# Mutating a minibinder against an OmpR/PhoB-type domain

The target is an OmpR/PhoB-type domain-containing protein.

Target sequence: MQRTAQVDGRQLDLTYLEFELLAHLVAHPGRVHSRDHLVSTVWGYGHVGDGRTVDVHIARLRRKLGAGHRDTIRTVRRVGYKYVPAAAH

Starting binder: SPPEPGRPFSAEDSRRRARALAEIEDDEARMALAQLFVAAILARIAGKPSANLELTFSNGATVEVRMSRSQLGVAGVIETWRRVRRRVFQ

Predicted structure:
């Protein structure tokens, strides 16, 4: 099991879980990850709730990434989330 | 300002990142590259002069990584990852 590194705290003030969630999406660009999959993969060590925890963290990520970059995290309605290049609109 | 060719978040850069990630079979090595890409992306968004992070691997290795502003592009991150991989996985 790998515990990933902590990012410089001044870089958008992402928490560890926010950073890991983003890294997981980036690791598989274009792949749709279900909320359940993201919970088990990113929060697998803690007993977090259902997909609401993922939704909250995605909202925080989008806010912290800002208007120029938040569209790289795409919602796939009723399925989950994926990472898409910025030029994808 | 308008997009410029070669910008870090261009469709081209995103395809280069995706290709580099897809070529890595080892999940741990692929995740390390993804984490380096994310760190570089965040530093550039924040306007920071560098990206710093510490990577810890299942074999117990710990690597502190610093990427200067000139190393935050796709090629620079991939080169950084190669050095980390050589140190950790030899």
């Amino acid at each position: 099991m790998q515990r990933t590194a902590q990012v410089d705290g001044r870089q958008l003030d992402l928490t560890y879980l926010e950073f890991e969630l983003l890294a997981h999406l980036v690791a598989h660009p274009g792949r749709v990850h279900s909320r359940d999959h993201l919970v088990s993969t990113v929060w697998g060590y803690g007993h977090v709730g259902d997909g609401r925890t993922v939704d909250v963290h995605i909202a925080r990520l989008r806010r912290k990434l800002g208007a120029g970059h938040r569209d790289t995290i795409r919602t796939v309605r009723r399925v989950g989330y994926k990472y898409v290049p910025a030029a994808a609109h | 300002s308008p997009p410029e060719p070669g910008r870090p978040f261009s469709a081209e850069d995103s395809r280069r990142r995706a290709r580099a990630l897809a070529e890595i079979e080892d999940d741990e090595a692929r995740m390390a590259l993804a984490q380096l890409f994310v760190a570089a992306i965040l530093a550039r968004i924040a306007g920071k002069p560098s990206a710093n992070l510490e990577l810890t691997f299942s074999n117990g290795a710990t690597v502190e990584v610093r990427m200067s502003r000139s190393q935050l592009g796709v090629a620079g991150v991939i080169e950084t990852w190669r050095r980390v991989r050589r140190r950790v996985f030899q």

None of these binders has been made or assayed, so every structure and binding effect here is a prediction.

## The two helices and the neighboring strand

In the starting binder, Gln35 on helix 2 rests against target Phe19 and hydrogen-bonds to target Glu20, while Asn52 on the first strand hydrogen-bonds to target Asp8, including backbone to backbone. What do Gln35Met and Asn52Lys do together?

This design is predicted to bind worse, so the starting binder remains the working design. The binder shifts: Met35 touches more of the target but cannot keep the Glu20 hydrogen bond, and Lys52 trades Asp8 for a backbone hydrogen bond with target Gln11. The lost polar pairings may outweigh the added packing, though either mutation could be responsible.

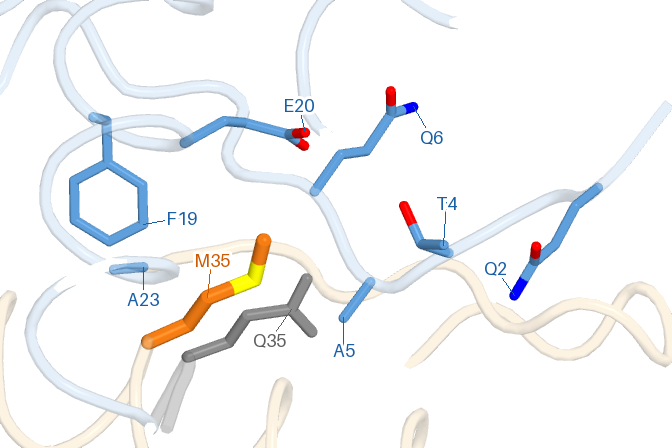
Gln35Met, with the old side chain in gray, the new one in orange, and target residues including Phe19, Glu20 and Ala23 in blue. Dashes in these pictures mark polar contacts in a single prediction; some don't hold up in repeat predictions, and the text doesn't count them.

Binder Arg17, on helix 1, only grazes target Tyr83. How does Arg17Tyr fare?

The mutation is computed to be favorable and enters the working design. Tyr17 lies against target Val26 and hydrogen-bonds to its backbone, and binder Phe37 now meets Val26 too. A ring probably covers this nonpolar spot better than a flexible, charged chain does.

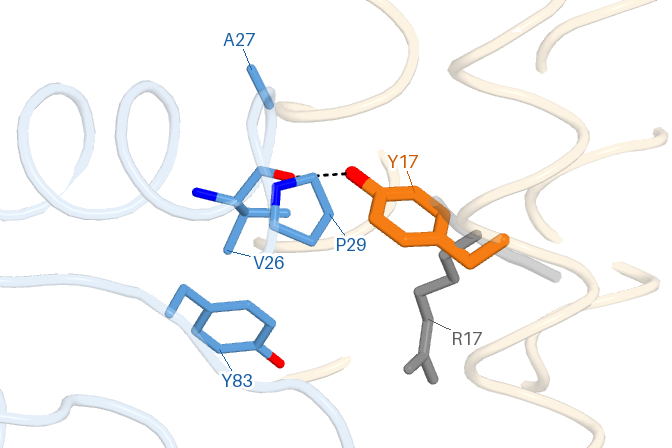
Arg17Tyr beside target Val26, Ala27, Pro29 and Tyr83.

What does Ser50Asn do, at a binder strand position with no lasting target contact?

It is predicted to be tolerated, without benefit, and is not kept. Asn50 merely brushes target Gln11, presumably too lightly to matter.

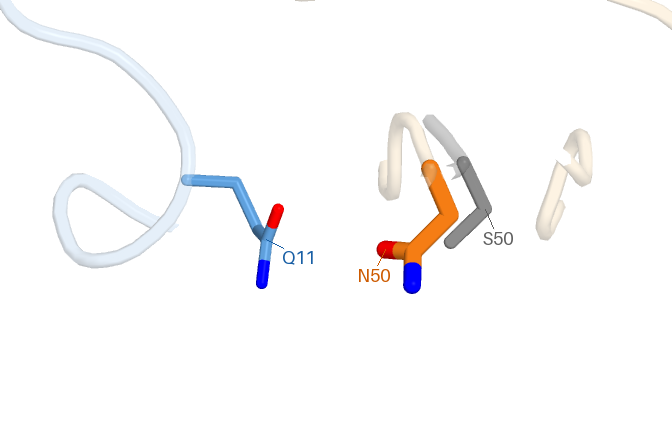
Ser50Asn near target Gln11.

On helix 2, binder Ala34 sits against target Val26 and Ala27, and binder Leu42 against target Leu12, Leu14 and Phe19. What follows from Ala34Phe with Leu42Glu?

The pair is predicted to be severely damaging and is dropped. No reliable bound arrangement emerges, so any explanation rests on the earlier structure. Phenylalanine may not fit the alanine's space, and glutamate would hold a charge close to nonpolar side chains; the two effects cannot be separated.

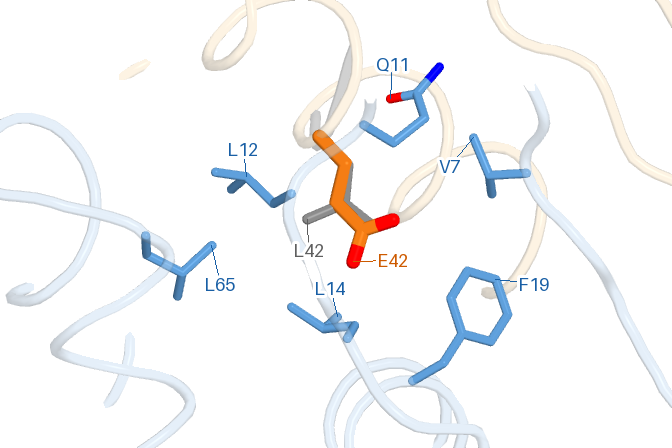
Leu42Glu overlaid on the earlier design's pose, with target residues including Leu12, Leu14 and Phe19.

Binder Gln35 still contacts target Phe19 and Glu20, while Glu54 on the binder's strand skims target Thr4, Ala5 and Gln6. What about Gln35Arg with Glu54Thr?

The result is predicted to bind better, and both mutations join Tyr17 in the working design. Arg35 stays against Phe19 and forms a salt bridge with Glu20, whereas Thr54 has no consistent partner. The charge pairing is a plausible cause, but removing the glutamate at 54 could also contribute.

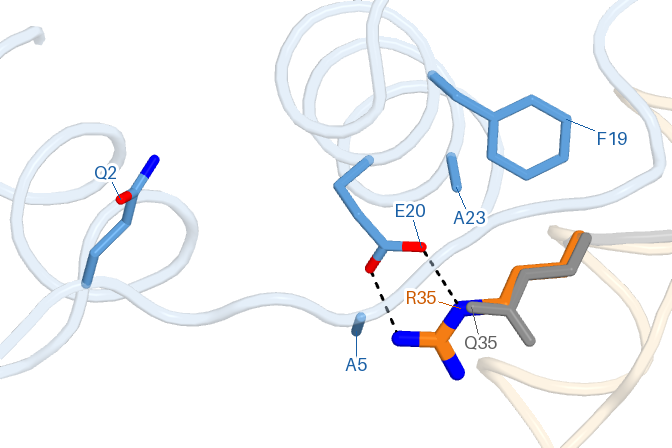
Gln35Arg with target residues including Phe19, Glu20 and Ala23.

## The N-terminal loop and the nonpolar face

Binder Pro8, in the N-terminal loop, lightly touches target Gly68 and His69, and binder Leu53 just reaches target Phe19 from the strand. How do Pro8Trp and Leu53Arg affect binding?

Together they are computed to be neutral, and neither is retained. Trp8 settles against target Leu22, Leu65, His69, Thr72 and Tyr83, hydrogen-bonding to His69, and Arg53 leans on Phe19. However, the binder shifts, gives up packing from both helices, and brings its Arg7 near the like-charged target Arg74. The gains and losses may cancel.

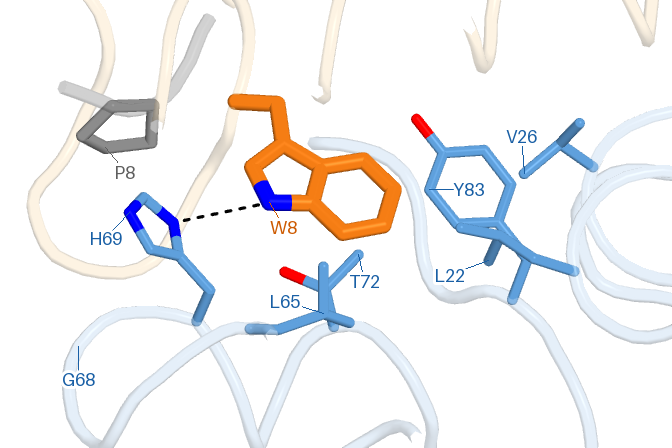
Pro8Trp among target residues including Leu22, Leu65, His69, Thr72 and Tyr83.

Binder Leu42 covers target Leu12, Leu14 and Phe19. What happens with Leu42Arg alone?

It is predicted to be tolerated, with no gain, so leucine stays. Arg42 meets the same residues, and binder Ala39 picks up Phe19. Arginine's long hydrocarbon stem can probably stand in for leucine while its charged tip reaches toward water.

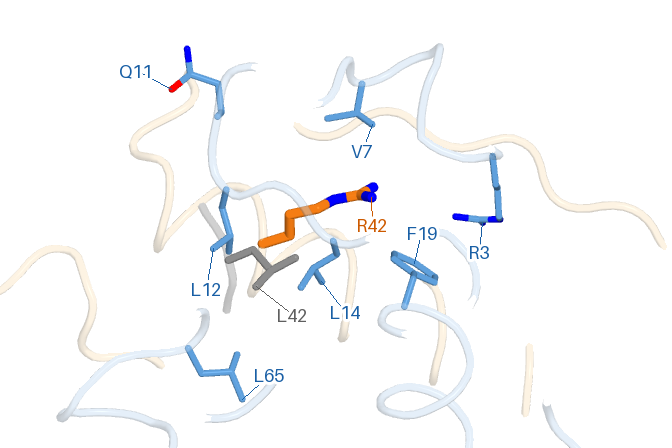
Leu42Arg with target residues including Leu12, Leu14 and Phe19.

Binder Tyr17 both presses on target Val26 and hydrogen-bonds to its backbone. What is the effect of Tyr17Phe, which removes the hydroxyl?

Predicted binding is about the same, and the working design keeps tyrosine. Phe17 loses the hydrogen bond but still covers Val26, suggesting that the ring supplies most of the advantage over arginine.

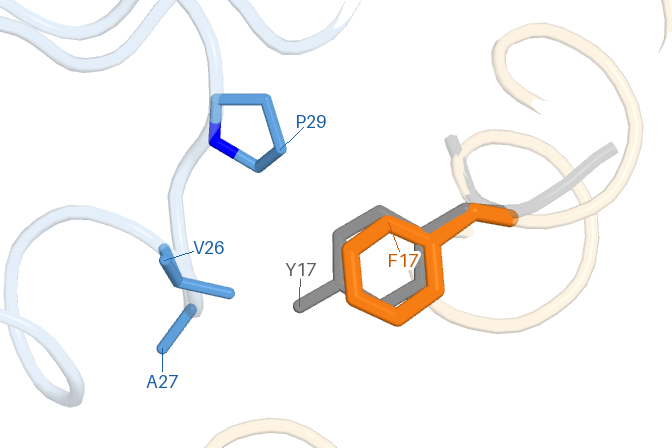
Tyr17Phe beside target Val26, Ala27 and Pro29.

## Along helix 2 and into the strand

Binder Arg30 lies against target Ala27 and His28 and hydrogen-bonds to the Ala27 backbone. Binder Val38 nestles among target Phe19, Leu22, Ala23 and Val26. How does a design with Arg30Ile and Val38Trp compare?

It is predicted to bind far worse and is set aside. The binder can no longer be placed with confidence. Tryptophan is plausibly too large for the valine's niche, and isoleucine has no side-chain hydrogen-bond donor, but neither effect is isolated.

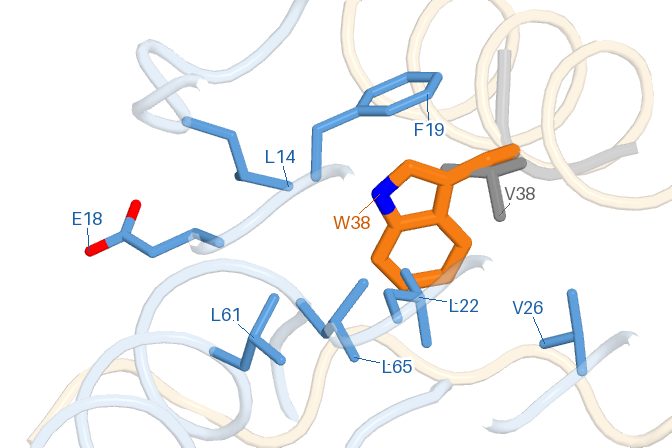
Val38Trp superimposed on the earlier design's pose, with target residues including Phe19, Leu22 and Val26.

At the other end of helix 2 from Arg30 and its contacts with target Ala27 and His28, binder Ile45 touches target Leu12, Leu65 and His69. What comes of pairing Arg30Trp with Ile45Asp?

The combination is computed to be strongly unfavorable and is not kept. With no dependable model of the complex, the new contacts are unknown. A short, charged aspartate would probably suit the target leucines poorly, although replacing Arg30 may also cost something.

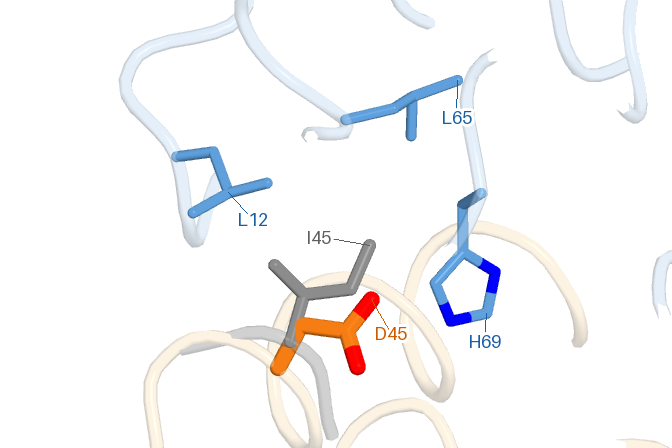
Ile45Asp placed on the earlier design's pose, with target Leu12, Leu65 and His69.

Thr54, on the binder's strand, has no regular partner on the target. What does Thr54Arg change?

Computed binding hardly moves, so threonine remains. Arg54 makes only glancing contact with target Gln6, as expected of a peripheral position.

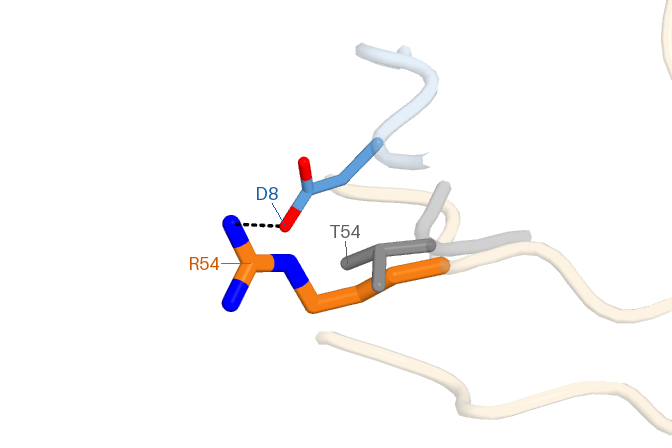
Thr54Arg, shown with target Asp8.

## Around the target helix

Binder Met31 rests on target Ala23 and His24, and binder Arg35 lies on target Phe19 while pairing with target Glu20. What do Met31Phe and Arg35Glu do?

They are predicted to be highly damaging, and both are discarded. No trustworthy binding mode is found. Glutamate would turn the attraction to Glu20 into repulsion, a likely explanation, though the rigid ring at 31 might also fit badly.

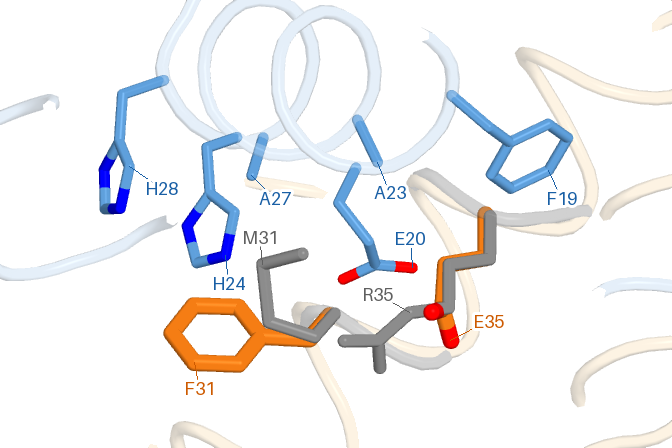
Met31Phe and Arg35Glu overlaid on the earlier design's pose, with target residues including Phe19, Glu20, Ala23 and His24.

On helix 1, binder Leu21 contacts target Ala27 and Pro29. How does Leu21Lys turn out?

This single mutation is computed to be very unfavorable, so leucine is retained. The binder's placement becomes uncertain. Lysine probably brings a charge into a snug nonpolar contact with nothing to offset it.

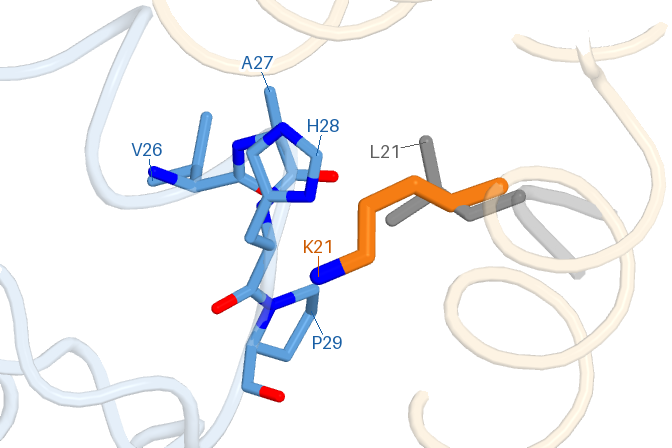
Leu21Lys set on the earlier design's pose, with target Val26, Ala27, His28 and Pro29.

What if binder Met31, against target Ala23 and His24, changes alone, as Met31Glu?

The design is predicted to bind worse and is not adopted. Glu31 holds no stable contact, and its neighbor Arg30 loses its packing against target Ala27 and His28. Methionine's nonpolar chain seems to help seat this end of helix 2.

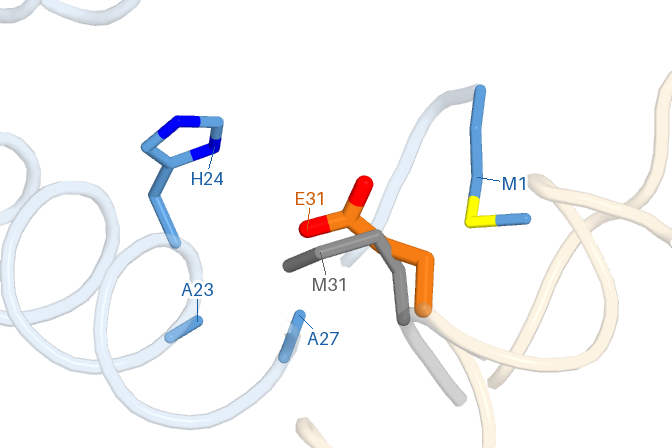
Met31Glu with target Met1, Ala23, His24 and Ala27.

## The rim and the face of helix 2

In the binder's N-terminal loop, Arg7 brushes target His69. What does Arg7Asn do?

The mutation is computed to be neutral and is left out. Asn7 skims target Gly68 and His69, the binder shifts, and its Ile45 parts from target Leu65. Neither side chain at 7 appears to contribute much.

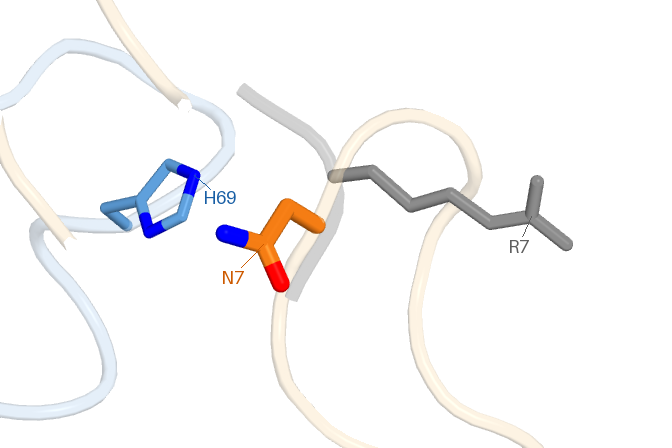
Arg7Asn near target His69, with the old binder overlaid on the new pose.

Ser50 on the working design's strand makes faint contact with target Gln11. How does Ser50Ala compare?

It is predicted to bind about as well, and serine stays. Ala50 has no persistent contact. Taken with the asparagine result, this suggests that the position matters little.

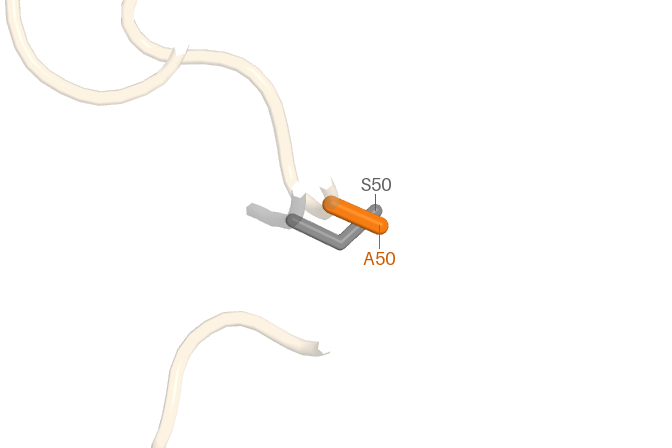
Ser50Ala, with no target residue near enough to draw.

Binder Ala34 fits against target Val26 and Ala27, and Ala43, further along the binder's helix 2, grazes target Gln11. What results from Ala34Val with Ala43Leu?

The pair is predicted to be severely damaging and is rejected. Val34 adds target Ala23 to its contacts and Leu43 reaches target Leu12, but binder Arg30 loses its packing on target Ala27 and His28, and binder Met31 leaves target His24. Extra bulk may wedge that end of the helix away. This would fit the Ala34Phe design too, although position 34 never changes alone.

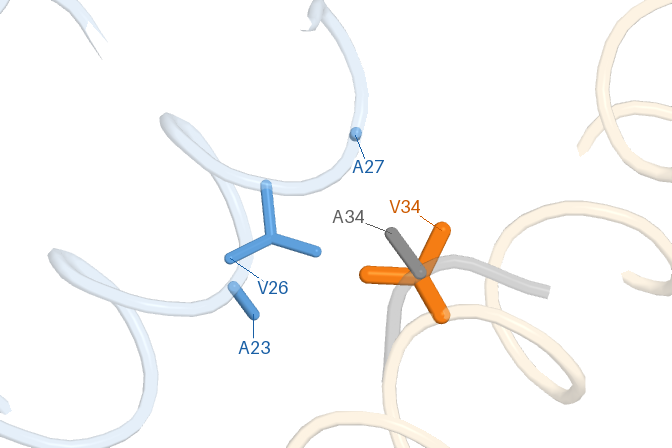
Ala34Val against target Ala23, Val26 and Ala27.

## The whole interface

The best design carries Arg17Tyr, Gln35Arg and Glu54Thr. It is predicted to bind far better than the starting binder, with a confidently modelled interface.

Final sequence: SPPEPGRPFSAEDSRRYARALAEIEDDEARMALARLFVAAILARIAGKPSANLTLTFSNGATVEVRMSRSQLGVAGVIETWRRVRRRVFQ

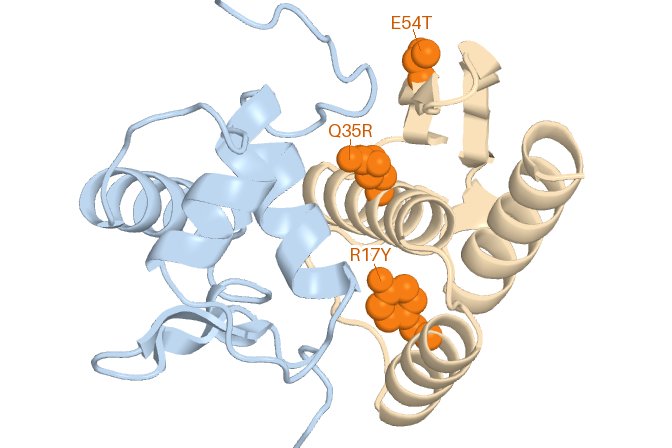
The final complex, with the target in pale blue, the binder in pale orange, and the Arg17Tyr, Gln35Arg and Glu54Thr side chains as orange spheres.

The predictions favor two binder helices covering a mostly nonpolar target surface. On helix 1, they favor an aromatic ring at 17 against target Val26, with the hydroxyl optional, and leucine at 21 against target Ala27 and Pro29. On helix 2, they favor methionine over glutamate at 31, and either leucine or arginine at 42.

Paired mutations give less certain support for the rest of helix 2: arginine at 30 by the target Ala27 backbone, a small alanine at 34, a positive charge at 35 opposite target Glu20, a compact valine at 38 and a nonpolar isoleucine at 45. The single mutations at binder positions 7, 50 and 54 make little predicted difference.

The predictions argue against lysine at 21 and glutamate at 31 and, more tentatively, against acidic residues at 35, 42 or 45 and added bulk at 34 or 38. They also give no reason to pursue extra contacts that displace the packing the helices already have.